The target, poly(3-hydroxybutyrate) depolymerase from Thiocapsa: MADIFIERIHRLGLDRALDQVDALAELLVSELDAECTWNGNRLDFARSGASGCVEVTDSLLTLEVHLGFLFKPFRERIEQSIMEQLETLIPPSPC

The starting binder, a 123-residue nanobody: DVQLVESGGGLVQPGGSLRLSCAASGFTSSLPVMGWFRQAPGKEREFIGGIKLSTKIIYYAVSVKGRFTISRDNSKNTLYLQMNSLRPEDTAVYYCAASSDDGHPYYVPYDYWGQGTLVTVSS

Folding the sequences together gives this model.
């Protein structure tokens, strides 16, 4: 079971959603020293103490994070930070 | 002009491995995106995977997940494709390609193409 699971509906379409998640991947590499790999529409990421994946469809983004022992106490803060970043890059459905 | 030269193709038995190389050379700086494609007889050219060089993020097509590995020698501007667990359906001409666009390797237009190297997987 993932320590953090976020599911978000979007109206960007697959191509634009992939571009935004790729921008997130670039931040993970530059700011958090993460390694990122795309497998189809699934981004896998890992760094010391945390790993996970983002999966993208034409209307849905699913994020899972697994936290190592030292990061588990900070799960709620980490989740909040992730949600703030997602708001910026992949806004909720604008209806 | 940028030139891409593939090498390492050949005949291999099913279950075997091959390592392809793509040496990039040219009169300007290194290209931001490089990728591997393949084309089997009678089929459309297929994206296999690529790398965005600024971030070193690697992109794989679902069709090759877990069997192919992309890596790069930064000092030589050389892209590698390690192919493991090869199957007869992997038989194709494999192309190295590069793009001047710094975007998602699956979607960017590729401006430069190598001549291709034939990989045949047959018993």
């Amino acid at each position: 079971m993932a320590d953090i699971f976020i599911e978000r509906i979007h109206r960007l379409g697959l191509d634009r959603a992939l571009d935004q998640v790729d921008a997130l991947a670039e931040l993970l590499v530059s700011e958090l020293d993460a390694e990122c790999t795309w497998n189809g529409n699934r981004l896998d990421f890992a760094r010391s103490g945390a790993s996970g994946c983002v999966e993208v469809t034409d209307s849905l983004l699913t994020l899972e994070v697994h936290l190592g022992f030292l990061f588990k106490p900070f799960r709620e803060r980490i989740e909040q930070s992730i949600m703030e970043q997602l708001e910026t890059l992949i806004p909720p459905s604008p209806c | 002009d940028v030139q891409l030269v593939e090498s390492g193709g050949g005949l291999v038995q099913p279950g075997g491995s091959l390592r392809l190389s793509c040496a990039a050379s040219g009169f300007t700086s290194s290209l931001p995106v490089m990728g591997w494609f393949r084309q089997a007889p009678g089929k459309e050219r297929e994206f296999i995977g690529g790398i965005k060089l600024s971030t070193k993020i690697i992109y794989y097509a679902v069709s090759v997940k877990g069997r192919f590995t992309i890596s790069r020698d930064n000092s030589k501007n050389t892209l590698y494709l390690q192919m493991n667990s090869l199957r007869p359906e992997d038989t194709a001409v494999y192309y190295c390609a590069a793009s001047s666009d710094d975007g998602h390797p699956y979607y960017v237009p590729y401006d430069y193409w190598g001549q291709g190297t034939l990989v045949t997987v047959s018993s």

The site combined an acidic target helix, including Asp15, Asp22 and Glu26, with a strand running from Cys36 to Asn39 and the loop residue Gly40. The binder's CDR2 and adjoining framework spanned helix and strand, while CDR3 touched the helix. Numbering is sequential along each chain and follows no antibody scheme.

All structures and binding outcomes here were computed, not measured. Each candidate was compared with the parent sequence, meaning the best design up to that point.

## Candidate 1: I58V/Y59P

The verdict on I58V/Y59P was a predicted loss. Binder Ile58 had made a backbone hydrogen bond with target Trp38, while binder Tyr59 had packed against Trp38 and hydrogen-bonded to target Asp22. The candidate could not be placed reliably. Proline removes the aromatic ring and restricts the backbone, making it the likelier culprit, but the replacements were not separated.

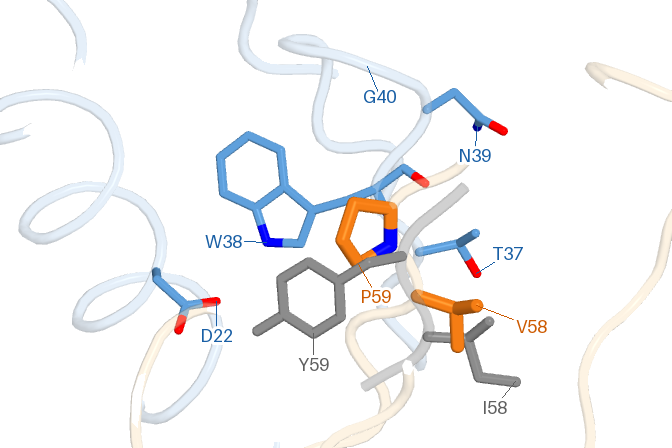
I58V/Y59P laid onto the parent's pose, with old side chains gray, new ones orange and target residues, including Asp22 and Trp38, blue. In every panel, a dashed line is a polar contact in that particular model; only those that persist from model to model count as bonds in the text.

## Candidate 2: T55S

The model suggested that T55S left affinity about where it was, and it was not kept. Binder Thr55 had rested against target Glu26, whereas serine only grazed target Val29. Threonine's extra methyl group apparently mattered little here.

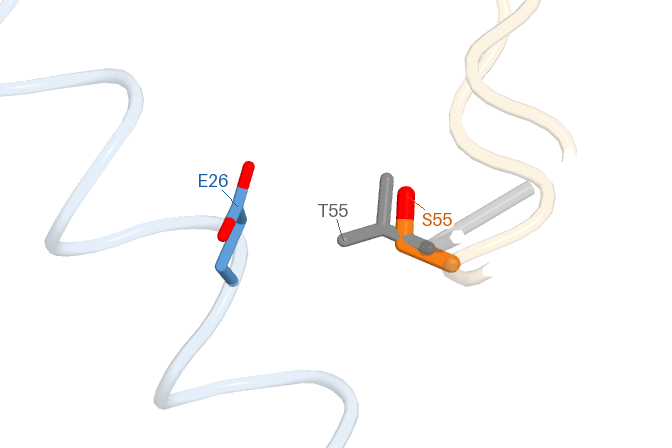
T55S beside target Glu26.

## Candidate 3: Y59K

With Y59K, the complex was expected to be less stable. Binder Tyr59 had offered a hydroxyl to target Asp22 and a ring to target Trp38, and the lysine variant had no dependable pose. A positive charge might seem suited to an aspartate, but a flexible chain probably could not do both of tyrosine's jobs.

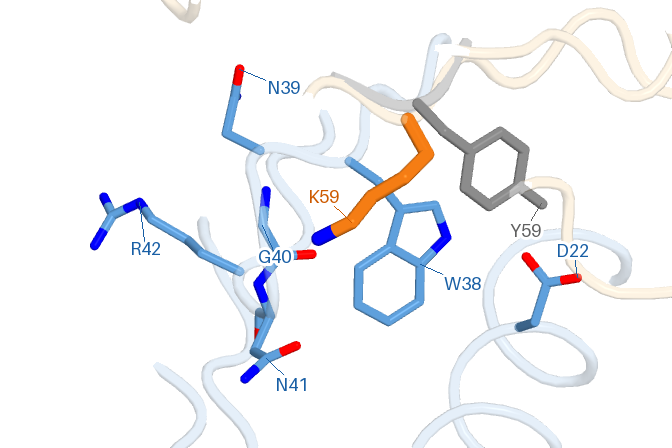
Y59K laid onto the parent's pose, with target Asp22 and Trp38 through Arg42.

## Candidate 4: K52L

The K52L variant was predicted to engage the target less strongly than the parent sequence did. Binder Lys52 had formed salt bridges with target Asp22 and Glu26. With leucine, the binding geometry became uncertain, plausibly because a nonpolar group left those carboxylates without their positive partner.

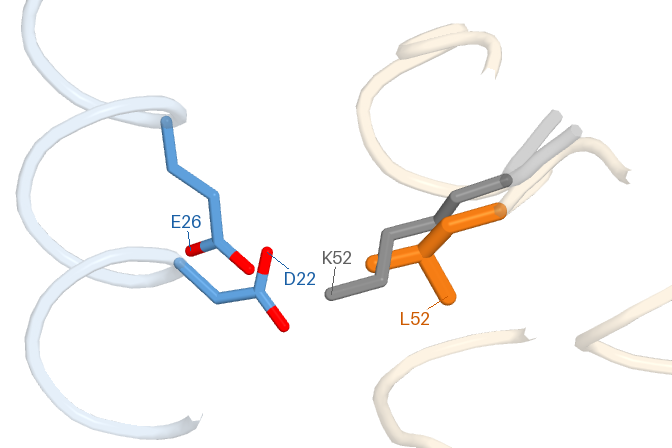
K52L with target Asp22 and Glu26.

## Candidate 5: K56G

As for K56G, modelled binding was essentially unaffected, and the parent sequence stood. Neither lysine nor glycine at binder position 56 made a lasting contact with the target. Even near an acidic surface, a lysine's value seemed to depend on its placement.

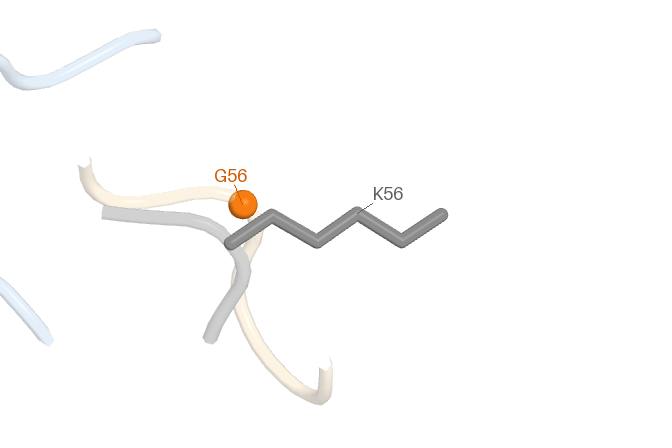
K56G, with no target residue near enough to draw.

## Candidate 6: I57L

I57L came out as a computed loss. Binder Ile57 had nestled between the target's helix and strand, against Ala25, Glu26, Val29 and Cys36. The leucine variant gave no trustworthy pose. Because the two side chains match in size and differ in branching, this patch probably selected for shape as well as hydrophobicity.

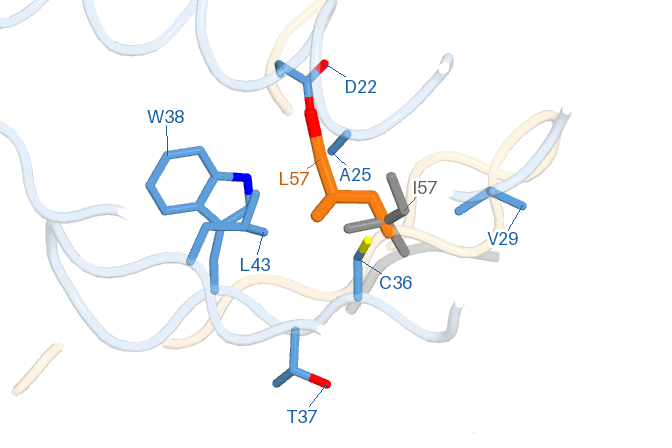
I57L among target residues including Ala25, Val29 and Cys36.

## Candidate 7: I57K

The model indicated that I57K lowered affinity. The packing of binder Ile57 gave way to an uncertain arrangement. Lysine lacks isoleucine's branched shape, and burying its charge in a largely nonpolar patch was probably costly, even with target Glu26 nearby.

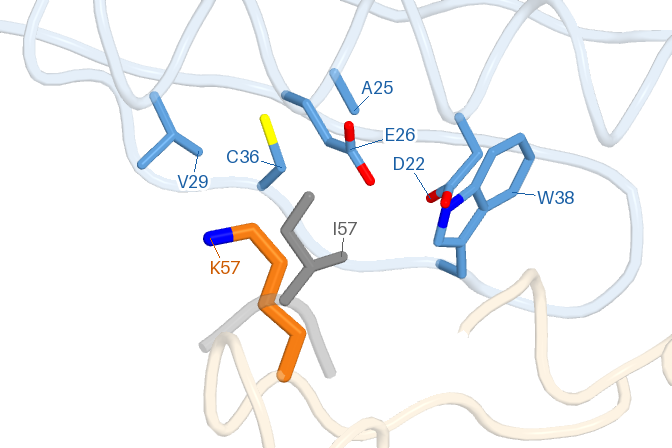
I57K with target residues including Ala25, Glu26, Val29 and Cys36.

## Candidate 8: I58Y

Once the binder acquired I58Y, the predicted complex was about as stable as before, so isoleucine stayed. The backbone hydrogen bond to target Trp38 survived, and binder His104 gained packing against that tryptophan. Position 58 bonded through its main chain, which may explain why a bulkier side chain was tolerated.

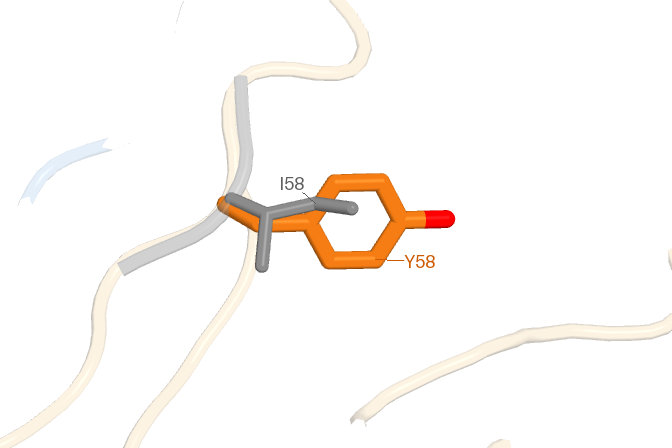
I58Y, with no target residue within drawing distance.

## Candidate 9: I57L/Y59N

The I57L/Y59N variant bound less strongly in the model than the parent sequence did. It altered both the binder isoleucine that lay against target Val29 and Cys36 and the tyrosine that spanned target Asp22 and Trp38, and no reliable pose emerged. I57L had already been unfavorable alone, so asparagine's share of the loss was unknown.

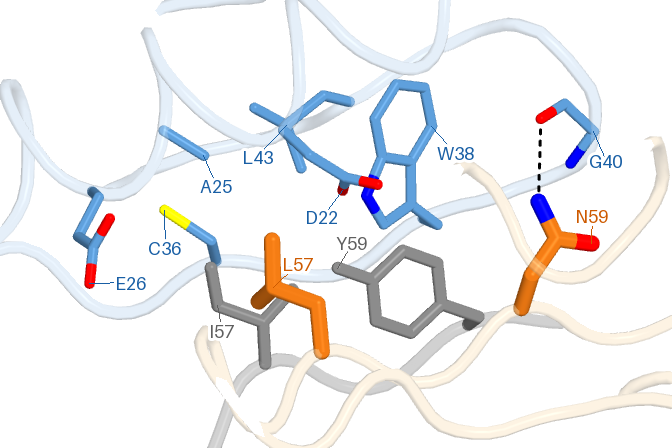
I57L/Y59N with target residues including Asp22, Ala25, Cys36 and Trp38.

## Candidate 10: Y107N

With Y107N, predicted binding improved, and this candidate became the parent sequence. Binder Tyr107, in CDR3, had hydrogen-bonded to target Asp15 and packed against it and Leu18. Asparagine only brushed target Asp15 and Asp19. A small polar residue may have suited this acidic stretch, but the sparser contacts did not explain the gain.

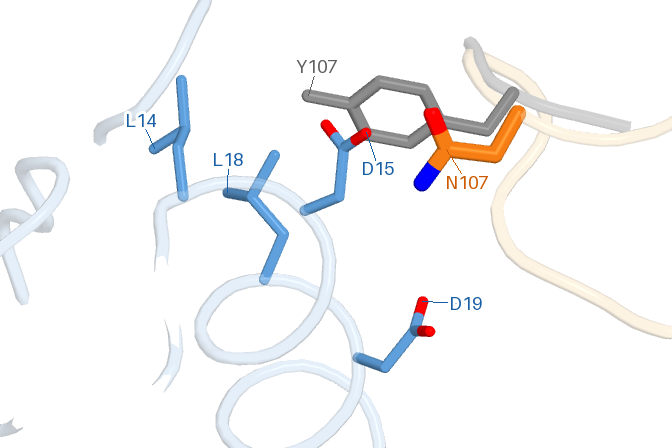
Y107N with target Leu14, Asp15, Leu18 and Asp19.

## Candidate 11: V33I/I58L

The verdict on V33I/I58L was a predicted gain, and both replacements were carried forward. Binder position 33, in CDR1, had no persistent target contact before or after, while Leu58 preserved the backbone bond to target Trp38. Binder Asp102 now sat near target Glu26, normally an unfavorable pairing. These contacts did not account for the gain, and neither replacement could be credited alone.

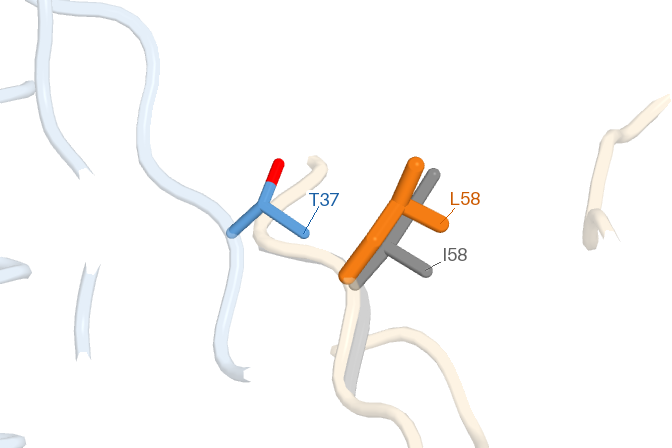
I58L beside target Thr37.

## Candidate 12: H104T/N107Y

The model suggested that H104T/N107Y left affinity roughly unchanged, and the pair was dropped. In the parent sequence, His104 now packed against target Leu18, Asp22 and Trp38 and made a backbone hydrogen bond to Asp19, while binder Asn107 hydrogen-bonded to target Asp19 and the backbone of Asp15. Both new side chains merely skimmed the helix.

Elsewhere, binder Tyr106 gained packing against target Trp38 and a hydrogen bond to the backbone of Gly40, and binder Asp102 no longer crowded target Glu26. These shifts may have offset the lost contacts.

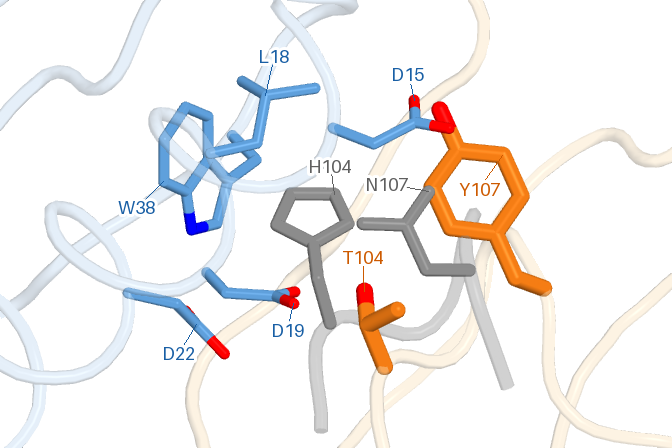
H104T/N107Y with target Asp15, Leu18, Asp19, Asp22 and Trp38.

## Candidate 13: T55S

With T55S added to the current parent sequence, the complex was predicted to be more stable, and serine was kept. Binder Thr55 had by now only light contact with target Glu26 and Val29, whereas Ser55 hydrogen-bonded to Glu26. The same replacement had been neutral in candidate 2, where that bond was absent. The intervening changes may have positioned the loop so that the hydroxyl could reach the carboxylate.

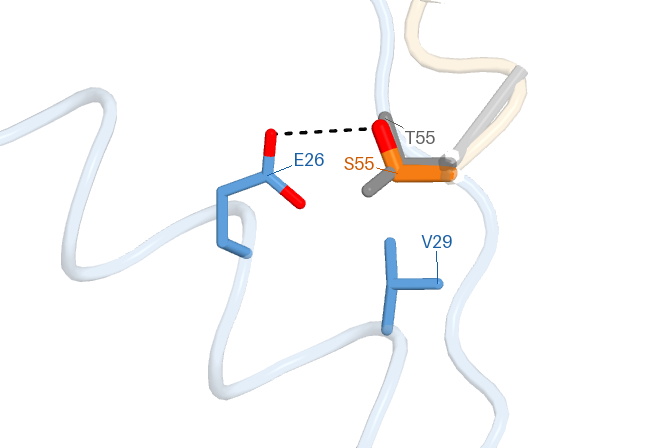
T55S with target Glu26 and Val29.

## Candidate 14: H104Y

The H104Y variant was computed to engage the target about as strongly as the parent sequence did, so histidine remained. Tyrosine covered target Leu18, Asp19, Asp22 and Trp38 and hydrogen-bonded to the backbone of Gly40. However, the backbone bond to target Asp19 disappeared, as did binder Asn107's bond to target Asp15, suggesting an even trade.

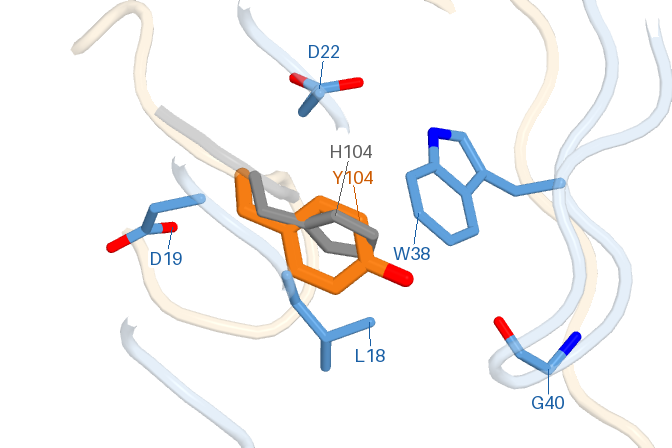
H104Y with target Leu18, Asp19, Asp22, Trp38 and Gly40.

## Candidate 15: L58N

In the case of L58N, predicted binding suffered greatly, and leucine stayed. Binder Leu58 had packed against target Thr37 and made backbone hydrogen bonds with Cys36 and Trp38. Asparagine kept only the Trp38 bond, and binder Ser55 lost its bond to target Glu26. Isoleucine, tyrosine and leucine had all been accommodated, so substantial nonpolar surface here probably helped hold CDR2 in place.

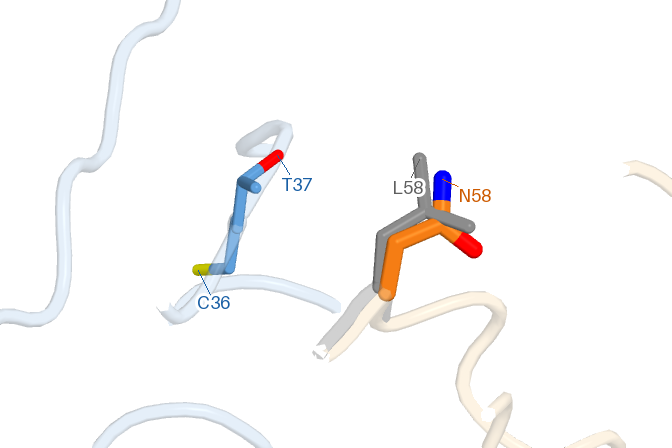
L58N beside target Cys36 and Thr37.

## Candidate 16: G103R

G103R came out as a large predicted gain and was kept. Binder Gly103 had made only glancing contact with target Asp22, whereas arginine lay against target Asp19. The close approach of binder Asp102 to target Glu26 also vanished. Better charge complementarity with the acidic helix was a plausible reason, although no salt bridge from Arg103 was seen.

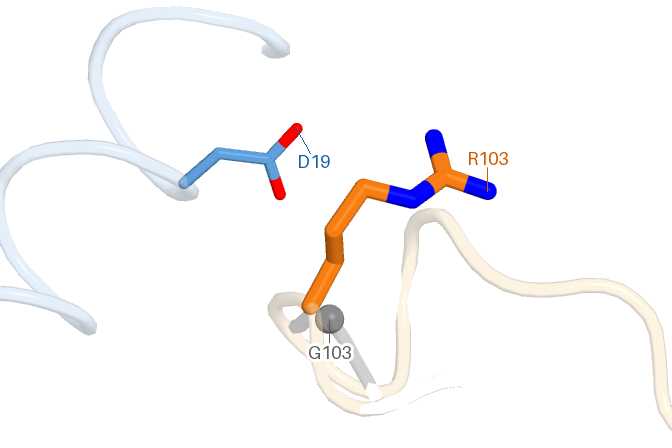
G103R beside target Asp19.

## The resulting design

The best design carried V33I/T55S/I58L/G103R/Y107N. Its interface was modelled with confidence, and its predicted binding was far better than that of the starting nanobody.

Its sequence: DVQLVESGGGLVQPGGSLRLSCAASGFTSSLPIMGWFRQAPGKEREFIGGIKLSSKILYYAVSVKGRFTISRDNSKNTLYLQMNSLRPEDTAVYYCAASSDDRHPYNVPYDYWGQGTLVTVSS

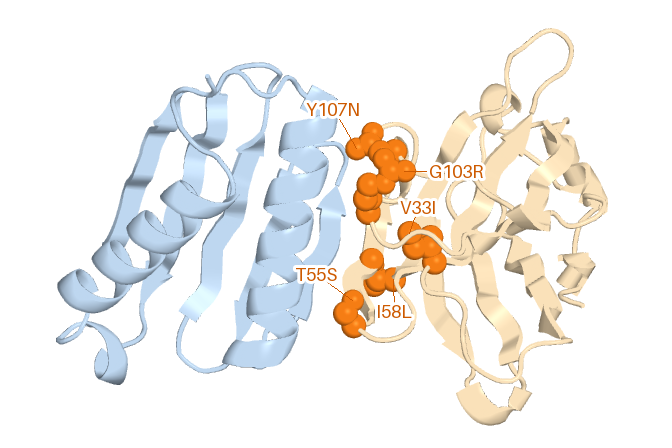
The whole final complex, with the target pale blue, the binder pale orange and the side chains that differ from the start as orange spheres.

## What this target wants

The predictions favored a CDR2 core of three side chains: positive Lys52 between target Asp22 and Glu26, beta-branched Ile57 between helix and strand, and aromatic Tyr59 across target Asp22 and Trp38. Binder Leu58 and Tyr60 paired with the target strand through their backbones, and a small hydroxyl side chain at 55 helped once it could reach target Glu26.

In CDR3, they favored arginine at 103 and asparagine at 107, facing the helix around target Asp15 and Asp19. Either histidine or tyrosine at binder position 104 could cover target Leu18 and Trp38.

The binder changes they argued against were removing the charge at 52, reshaping or charging 57, placing a short polar side chain at 58, and giving up the tyrosine at 59.